# Tuning an antibody against an MFS transporter permease

We start with an antibody Fv whose two chains, VH and VL, sit across a patch of helix, strands and loops on the target. That target is a bacterial MFS transporter permease, possibly just one domain of it.

Target sequence: MREIVIPKEQAVFRMDRFGFWYNDGGRFEHKKIIDYFNISIRRDEQGYFVEQITEDVREKVYFDYEDTPLFAIDVHIAEHIRVFLNTRKTLRLSPGNLFVQQDNLYMTVGDERIKFSDRAMLKLAACMDHDGESYCFLVDGKRYVLPER

Starting design: VH: EVQLQESGPSLVKPSQTLSLTCSVTGDSVRSGEGSWIRKFPGNKLEYMGYILAGTFRVYHPSLKSRISITRDTSKNQYYLQLNSVTTEDTATYYCARNFGVYWGQGTSVTVSS VL: DIVLTQSPATLSVTPGDSVSLSCRASQSIDDALHWYQQKSHESPRLLIKYTTRLLSGIPSRFSGSGSGTDFTLSINSVETEDFGMYFCQQSGEFLPTFGGGTKLEIK

The predicted pose of the binder on its target:
Amino acid sequence: MREIVIPKEQAVFRMDRFGFWYNDGGRFEHKKIIDYFNISIRRDEQGYFVEQITEDVREKVYFDYEDTPLFAIDVHIAEHIRVFLNTRKTLRLSPGNLFVQQDNLYMTVGDERIKFSDRAMLKLAACMDHDGESYCFLVDGKRYVLPER
Amino acid sequence: EVQLQESGPSLVKPSQTLSLTCSVTGDSVRSGEGSWIRKFPGNKLEYMGYILAGTFRVYHPSLKSRISITRDTSKNQYYLQLNSVTTEDTATYYCARNFGVYWGQGTSVTVSS
Amino acid sequence: DIVLTQSPATLSVTPGDSVSLSCRASQSIDDALHWYQQKSHESPRLLIKYTTRLLSGIPSRFSGSGSGTDFTLSINSVETEDFGMYFCQQSGEFLPTFGGGTKLEIK
Repeated sequence: MREIVIPKEQAVFRMDRFGFWYNDGGRFEHKKIIDYFNISIRRDEQGYFVEQITEDVREKVYFDYEDTPLFAIDVHIAEHIRVFLNTRKTLRLSPGNLFVQQDNLYMTVGDERIKFSDRAMLKLAACMDHDGESYCFLVDGKRYVLPER
Repeated sequence: EVQLQESGPSLVKPSQTLSLTCSVTGDSVRSGEGSWIRKFPGNKLEYMGYILAGTFRVYHPSLKSRISITRDTSKNQYYLQLNSVTTEDTATYYCARNFGVYWGQGTSVTVSS
Repeated sequence: DIVLTQSPATLSVTPGDSVSLSCRASQSIDDALHWYQQKSHESPRLLIKYTTRLLSGIPSRFSGSGSGTDFTLSINSVETEDFGMYFCQQSGEFLPTFGGGTKLEIK
């Protein structure tokens, strides 16, 4: 399998702090293309890239990103809280891995961080509180004080 | 400002390969999509396919076995190859960018023996 | 693939008339419907993208409406330069498809 690499210093597209994709022509608008890019996000020692595999070619296209390219775009609250990423992966929410930065909610997974979208935050609103000093997360009758980083 | 121009043969024999070039000025082919669209006699438009950054490609299912869209960033051009043409491939061929915001003037291609 | 059905096939009007052109999609495409004009011996010209977004330089007498499967291009007070072919195009799937077109002609 032949490999093509477009390194980050030659990046042709970027993701902003809200999770929108851009190229030289502006913001991506084609929903299917946006979904394809999000589903194709991968990571290695060189950083995040979009992976495309065709018949005999693996293409790794590194891109610029302003914050993290990983977003929690939806949540489902049941016996446990499931977090749905822009990459179409699903995770269980871990309250001990949550933190706040500049009024944005994040969850740490290994050495990666996931930023909660405004929509996902709205669905978590009943689980969130602020006691005048710190943000808190409320689940299973427990109160988790969220670090501010 | 952004300008596209198609070039290539106006006459191709059946079973041969049609090769067209889209030359782009005022924009880079490196990151934006490059599309090929054709208009048949009778005013029917067909989106043949497009490329995006890297090697991402979308082709019309009926053409997938015989179409190729490629680019050369050093020449700021992208290309259409259509193999094994028949008289049914007679059409005006357009290149386009920004999903139909910019069009070339079109090039008429006749497939005839 | 998504089939777009345009109606009527031909629309004969007098300059000054207001008209509506229909485009129906075989399945929902949300707002991913675009309108083109093509005059004889010219390239297609994008008028409206995403149902309602008028492109720069397109006269305000053009407007678009609809959602899901039913879409309309409206021309308020047709002018002589408006006669020609009109095509709808969808981007609800990776491969765009065009409608069969409506011919707007002078009566």

Every structure and binding verdict here comes from computer prediction, with nothing measured. Numbering runs sequentially along each chain, without an antibody scheme.

On the target's helix, VH Tyr50, Leu52 and Phe99 and VL Phe94 gather around Ile33. VH Arg30 and Thr55 hydrogen-bond to the target's Gln10 backbone and Glu59, respectively. VL supplies the salt bridges: Lys49 and Arg53 to target Glu29, and Glu93 to target Lys32.

We compare each candidate with the best so far, the working design.

## VH Gly54Pro and VL Leu95Ile

Together, these substitutions increase the binder's predicted affinity. VH Gly54 only grazes target Ile6 and Glu59, whereas proline nestles against Ile6, Val12, Phe13 and Val61. VL position 95 makes no lasting contact either way. Nearby, VH Arg30 gains a hydrogen bond to the target's Ala11 backbone, VH Leu52 trades target Ile33 for Phe28, and VH Ser31 loses hydrogen bonds to target Asn23 and Asp24.

A rigid ring covering a hydrophobic patch is a plausible explanation, though we cannot separate the two substitutions. Both carry forward.

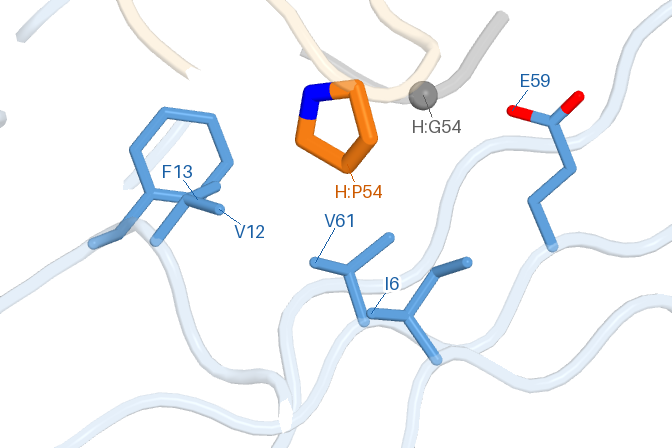
VH Gly54Pro beside target Ile6, Val12, Phe13 and Val61, with the old side chain gray, the new one orange and the target blue. Each close-up shows one of several predicted models, with close polar atoms joined by dashes; the text follows the consensus of the predictions, so the two can differ.

## VH Gly34Ser

By the model's reckoning, this candidate binds more strongly than the working design. Neither glycine nor serine keeps contact with the target, so the contacts don't explain the gain. We keep the serine.

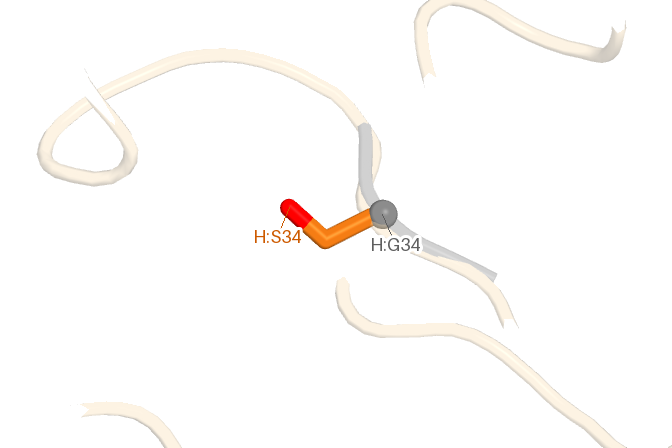
VH Gly34Ser, with no target residue close enough to draw.

## VH Arg30Lys

In terms of predicted binding, this is a step backward. Arginine hydrogen-bonds to the target's Gln10 backbone and rests against Val12, while lysine merely brushes Val12. Both are positive, so arginine's reach and flat, hydrogen-bonding tip probably matter beyond charge. Arginine stays.

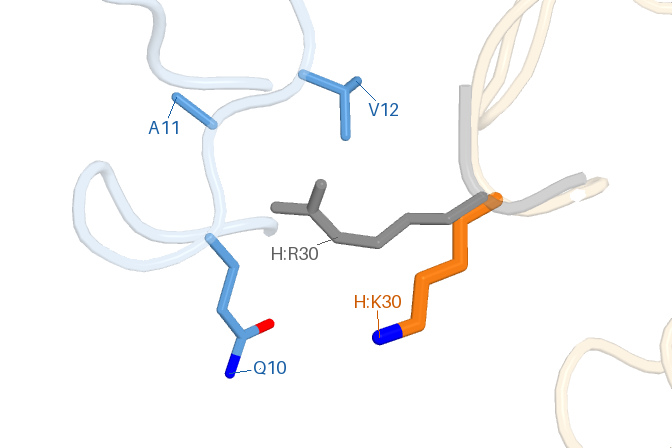
VH Arg30Lys beside target Gln10, Ala11 and Val12.

## VH Ser31Trp

With this mutant, modelled binding is sharply diminished. In the working design, serine lies against target Asp24 and hydrogen-bonds to its backbone. With tryptophan, the antibody cannot be placed reliably, so we have no new contacts to read. The large ring may simply not fit this polar spot, and we keep serine.

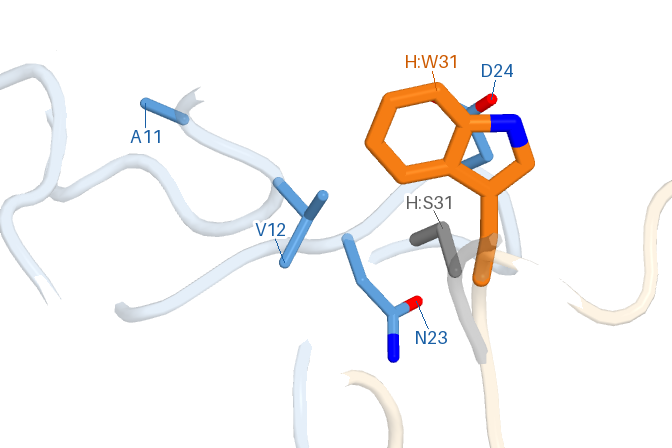
VH Ser31Trp near target Ala11, Val12, Asn23 and Asp24.

## VL Phe94Ala

Swap in alanine here and we expect a much weaker binder. Phenylalanine lies across Lys32, Ile33 and Tyr36 on the target's helix, and the alanine candidate has no dependable binding arrangement. Presumably a methyl group cannot replace that broad nonpolar surface. Phenylalanine stays.

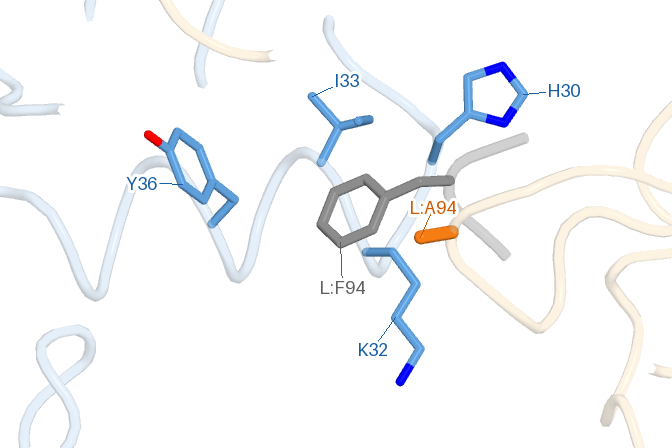
VL Phe94Ala with target His30, Lys32, Ile33 and Tyr36.

## VH Arg30Ile and VL Ser91His

Here's my read on this pair: a large predicted loss in affinity. Beforehand, VH Arg30 engages target Gln10 and Val12, and VL Ser91 skims target His30. Afterward, the complex is too uncertain to interpret. Isoleucine's side chain cannot donate arginine's hydrogen bond, and histidine needs more room than serine, so either could contribute. We take neither.

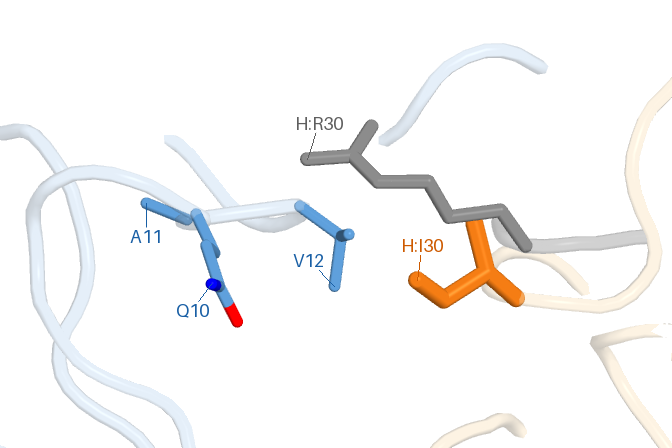
VH Arg30Ile beside target Gln10, Ala11 and Val12.

## VH Leu52Tyr and VL Glu93Gly

These substitutions greatly decrease computed affinity. In the working design, VH Leu52 sits among target Phe28, Ile33 and Phe37. VL Glu93 forms a salt bridge with target Lys32, and its backbone hydrogen-bonds to target His30.

The candidate has no trustworthy placement. Tyrosine may crowd the hydrophobic site, while glycine removes the charge and may loosen its loop. Both are dropped.

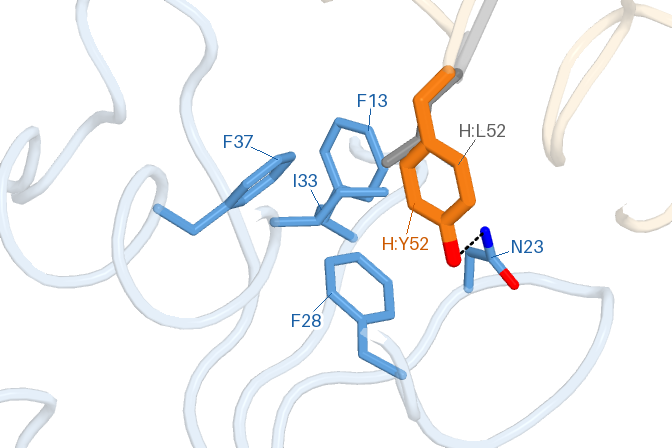
VH Leu52Tyr among target Phe13, Phe28, Ile33 and Phe37.

## VL Gly92Ile

The model rates this candidate about as good a binder as the working design. Glycine makes glancing contact with target Lys32, and isoleucine does little more, brushing His30 and Lys32. There seems to be room for the side chain but little for it to grip. We stay with glycine.

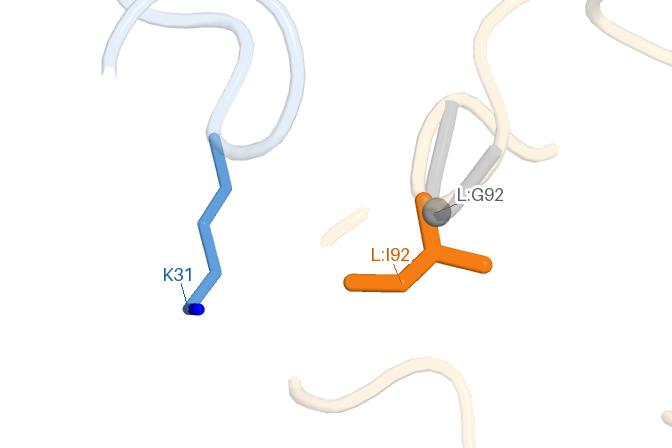
VL Gly92Ile near target Lys31.

## VL Ser91His and VL Phe94Tyr

For predicted binding, this pair is a long step backward. VL His91 presses against target His30 and hydrogen-bonds to it, where serine hardly reaches. VL Tyr94 keeps phenylalanine's contacts with target Lys32 and Tyr36 but loses Ile33.

Notice that a new hydrogen bond does not guarantee a gain. The lost hydrophobic contact may outweigh it, or the histidine may itself be costly, since it also appears in an earlier losing pair. Neither carries forward.

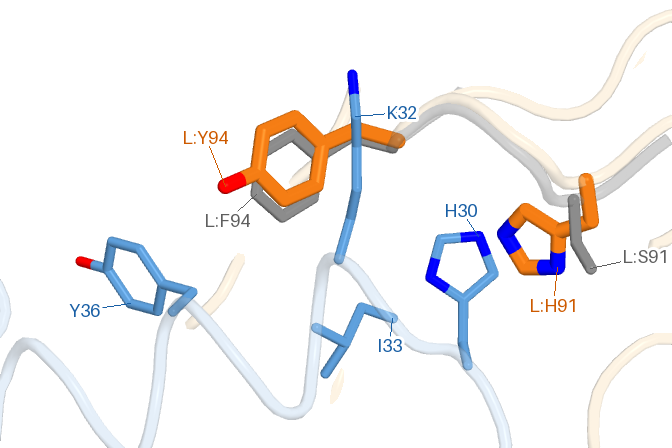
VL Ser91His and Phe94Tyr with target His30, Lys32, Ile33 and Tyr36.

## VH Leu52Trp

In this mutant, computed binding is greatly diminished. Tryptophan meets the same target residues as leucine: Phe28, Ile33 and Phe37. The differences lie elsewhere. VH Ala53 gains contact with target Phe13, and VH Phe99 and VL Ser91 with target His30. But the salt bridge from VL Arg53 to target Glu29 disappears, as do hydrogen bonds from VH Ser31 to target Asp24 and VL Glu93 to target His30.

My inference is that the bulkier ring shifts the interface at the expense of polar contacts. Leucine stays.

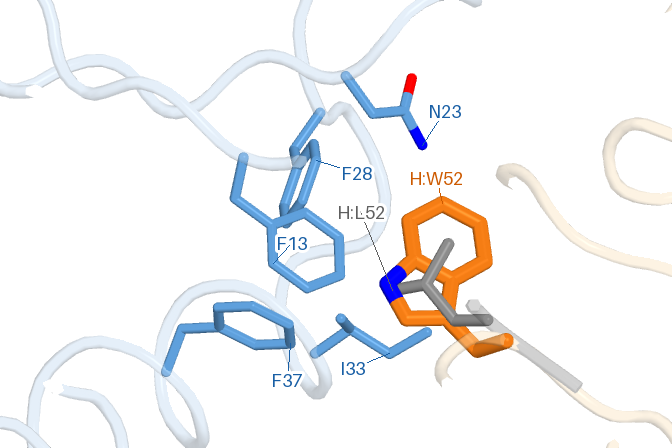
VH Leu52Trp among target Phe13, Phe28, Ile33 and Phe37.

## VH Tyr50Leu and VH Thr55Arg

Swap these in and the binder ends up far weaker in the prediction. VH Tyr50 leans on target Ile33, and VH Thr55 lies against target Glu59 and hydrogen-bonds to it. The candidate yields no reliable geometry. Arginine near glutamate sounds attractive, but it may be too long, or leucine may cover the helix less well than tyrosine. We adopt neither.

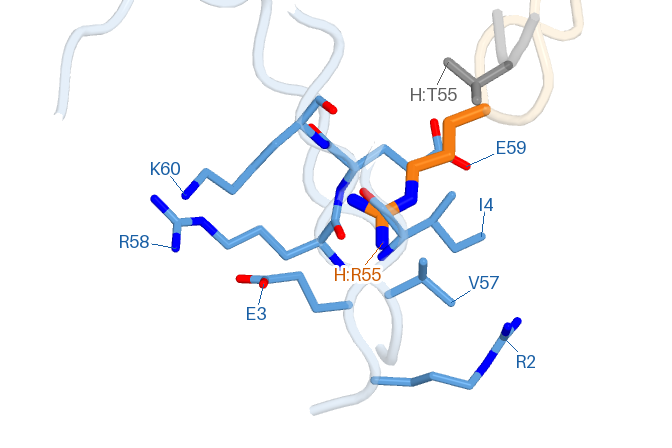
VH Thr55Arg, laid onto the earlier design's pose, near target Glu3, Ile4, Arg58 and Glu59.

## VH Pro54Gly and VH Val101Ile

My read of this prediction is a loss in affinity. Proline's close fit with target Val12, Phe13 and Val61 gives way to glycine's faint contacts with Ile6, Gln52 and Glu59. VH position 101 has no persistent contact in either form. Elsewhere, VH Ser31, Ala53 and Phe99 gain contacts with target Asp24, Phe13 and His30, respectively, without making up the difference.

This supports the case for proline, although again it is not changed alone. The working design stands.

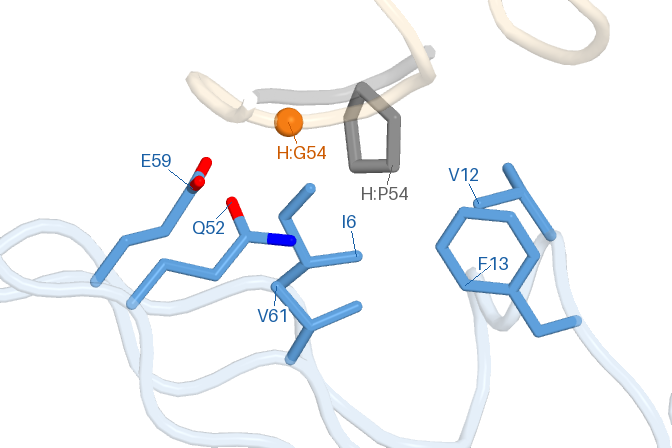
VH Pro54Gly with target Ile6, Val12, Phe13, Gln52, Glu59 and Val61.

## VH Asn98His

This substitution increases the binder's predicted affinity. Asparagine only just reaches target Gly25, while histidine settles against it. Glycine leaves its backbone accessible, and a flat ring may cover that surface well. Histidine joins the working design.

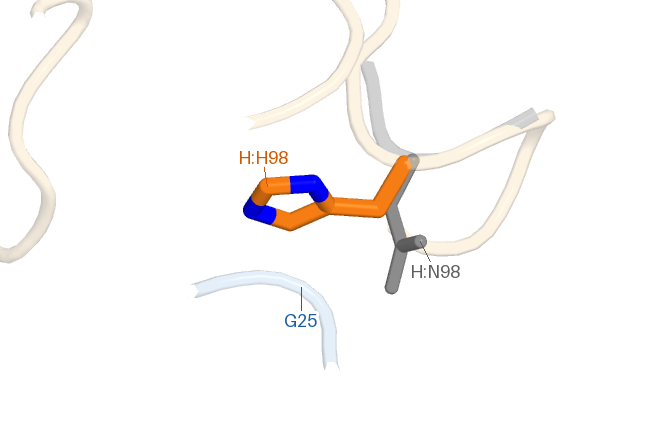
VH Asn98His beside target Gly25.

## VH Gly32His

By the model's reckoning, this is a much weaker binder. Glycine sits just within reach of target Asn23, and with histidine no convincing complex emerges. There may be no room for a ring, or the VH loop may need glycine's backbone freedom. Glycine stays.

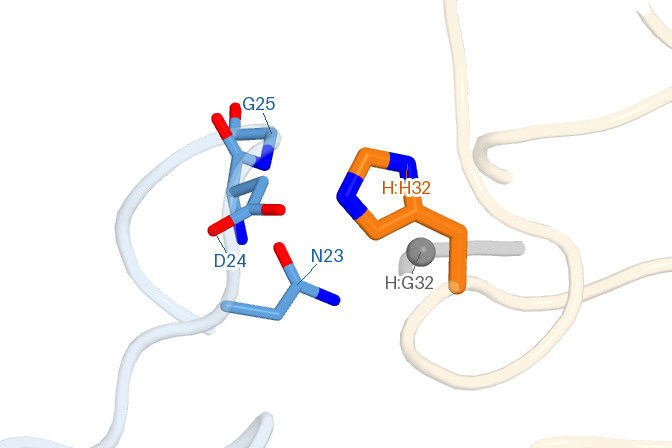
VH Gly32His near target Asn23, Asp24 and Gly25.

## VH Gly32Phe and VH Phe56Ile

In modelled binding, this pair is a major setback. Before the change, VH Gly32 grazes target Asn23 and VH Phe56 rests on target Tyr36. After it, the antibody's position is unresolved. Another ring replacing that glycine could be enough to explain the loss, so we cannot judge the isoleucine separately. Both are set aside.

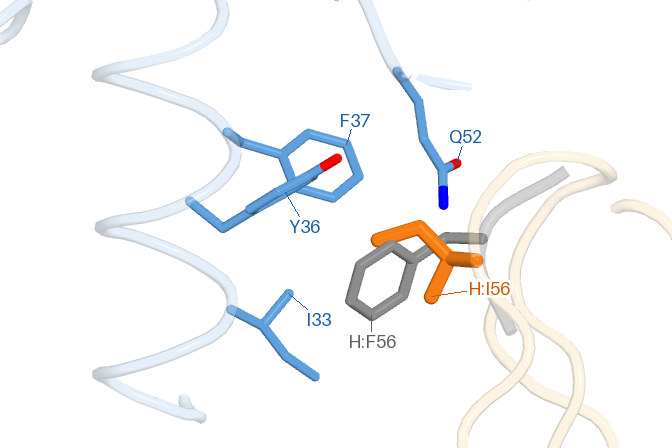
VH Phe56Ile, laid onto the earlier design's pose, with target Ile33, Tyr36, Phe37 and Gln52.

## VH Phe56Arg

For this mutant, predicted binding is severely diminished. Phenylalanine offers target Tyr36 an aromatic partner, while the arginine candidate cannot be positioned with confidence. Arginine can stack on aromatic rings, but here a flexible, charged side chain seems a poor replacement. We keep phenylalanine.

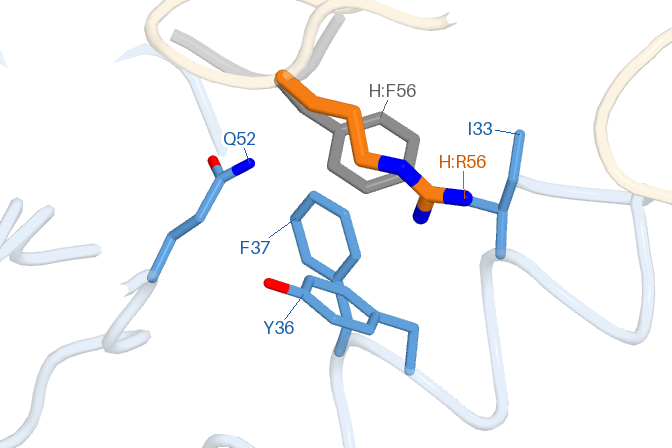
VH Phe56Arg, laid onto the earlier design's pose, with target Ile33, Tyr36, Phe37 and Gln52.

## VH Gly34Ser, Gly54Pro and Asn98His with VL Leu95Ile

These substitutions make up the best design overall. It is predicted to bind far better than the start, with moderate confidence in the modelled interface.

Final design: VH: EVQLQESGPSLVKPSQTLSLTCSVTGDSVRSGESSWIRKFPGNKLEYMGYILAPTFRVYHPSLKSRISITRDTSKNQYYLQLNSVTTEDTATYYCARHFGVYWGQGTSVTVSS VL: DIVLTQSPATLSVTPGDSVSLSCRASQSIDDALHWYQQKSHESPRLLIKYTTRLLSGIPSRFSGSGSGTDFTLSINSVETEDFGMYFCQQSGEFIPTFGGGTKLEIK

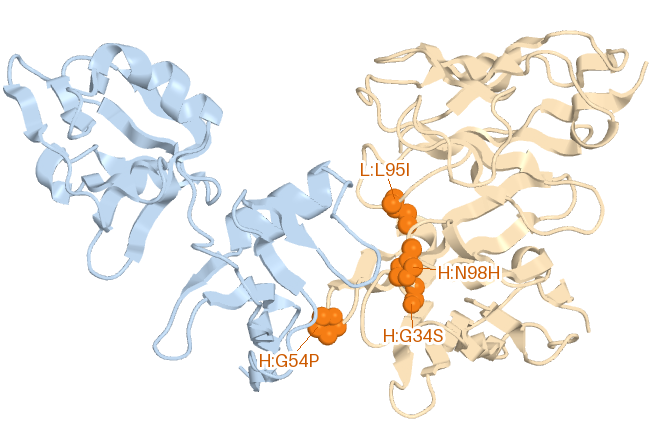
The whole final complex, with the target pale blue, the binder pale orange and side chains that differ from the start as orange spheres.

So what does this target want? Along its helix, the predictions favor nonpolar side chains of the appropriate size: phenylalanine at VL 94 and VH 56, and leucine at VH 52. They favor histidine at VH 98 against target Gly25 and, on evidence from paired substitutions, proline at VH 54 against the hydrophobic patch around target Phe13. Serine at VH 34 also helps, for reasons the contacts don't reveal.

Around that core, the favored design keeps arginine at VH 30 for the target's Gln10 backbone, and small hydroxyl side chains at VH 31 and 55 for target Asp24 and Glu59. Complementary charges remain too, with VL Lys49 and Arg53 facing target Glu29 and VL Glu93 facing target Lys32, though none of these is tested alone.

The predictions argue against bulky rings at VH 31, 32 and 52, and against stripping the aromatic contacts from the helix. They favor a closer fit that leaves the surrounding hydrogen bonds and salt bridges largely in place.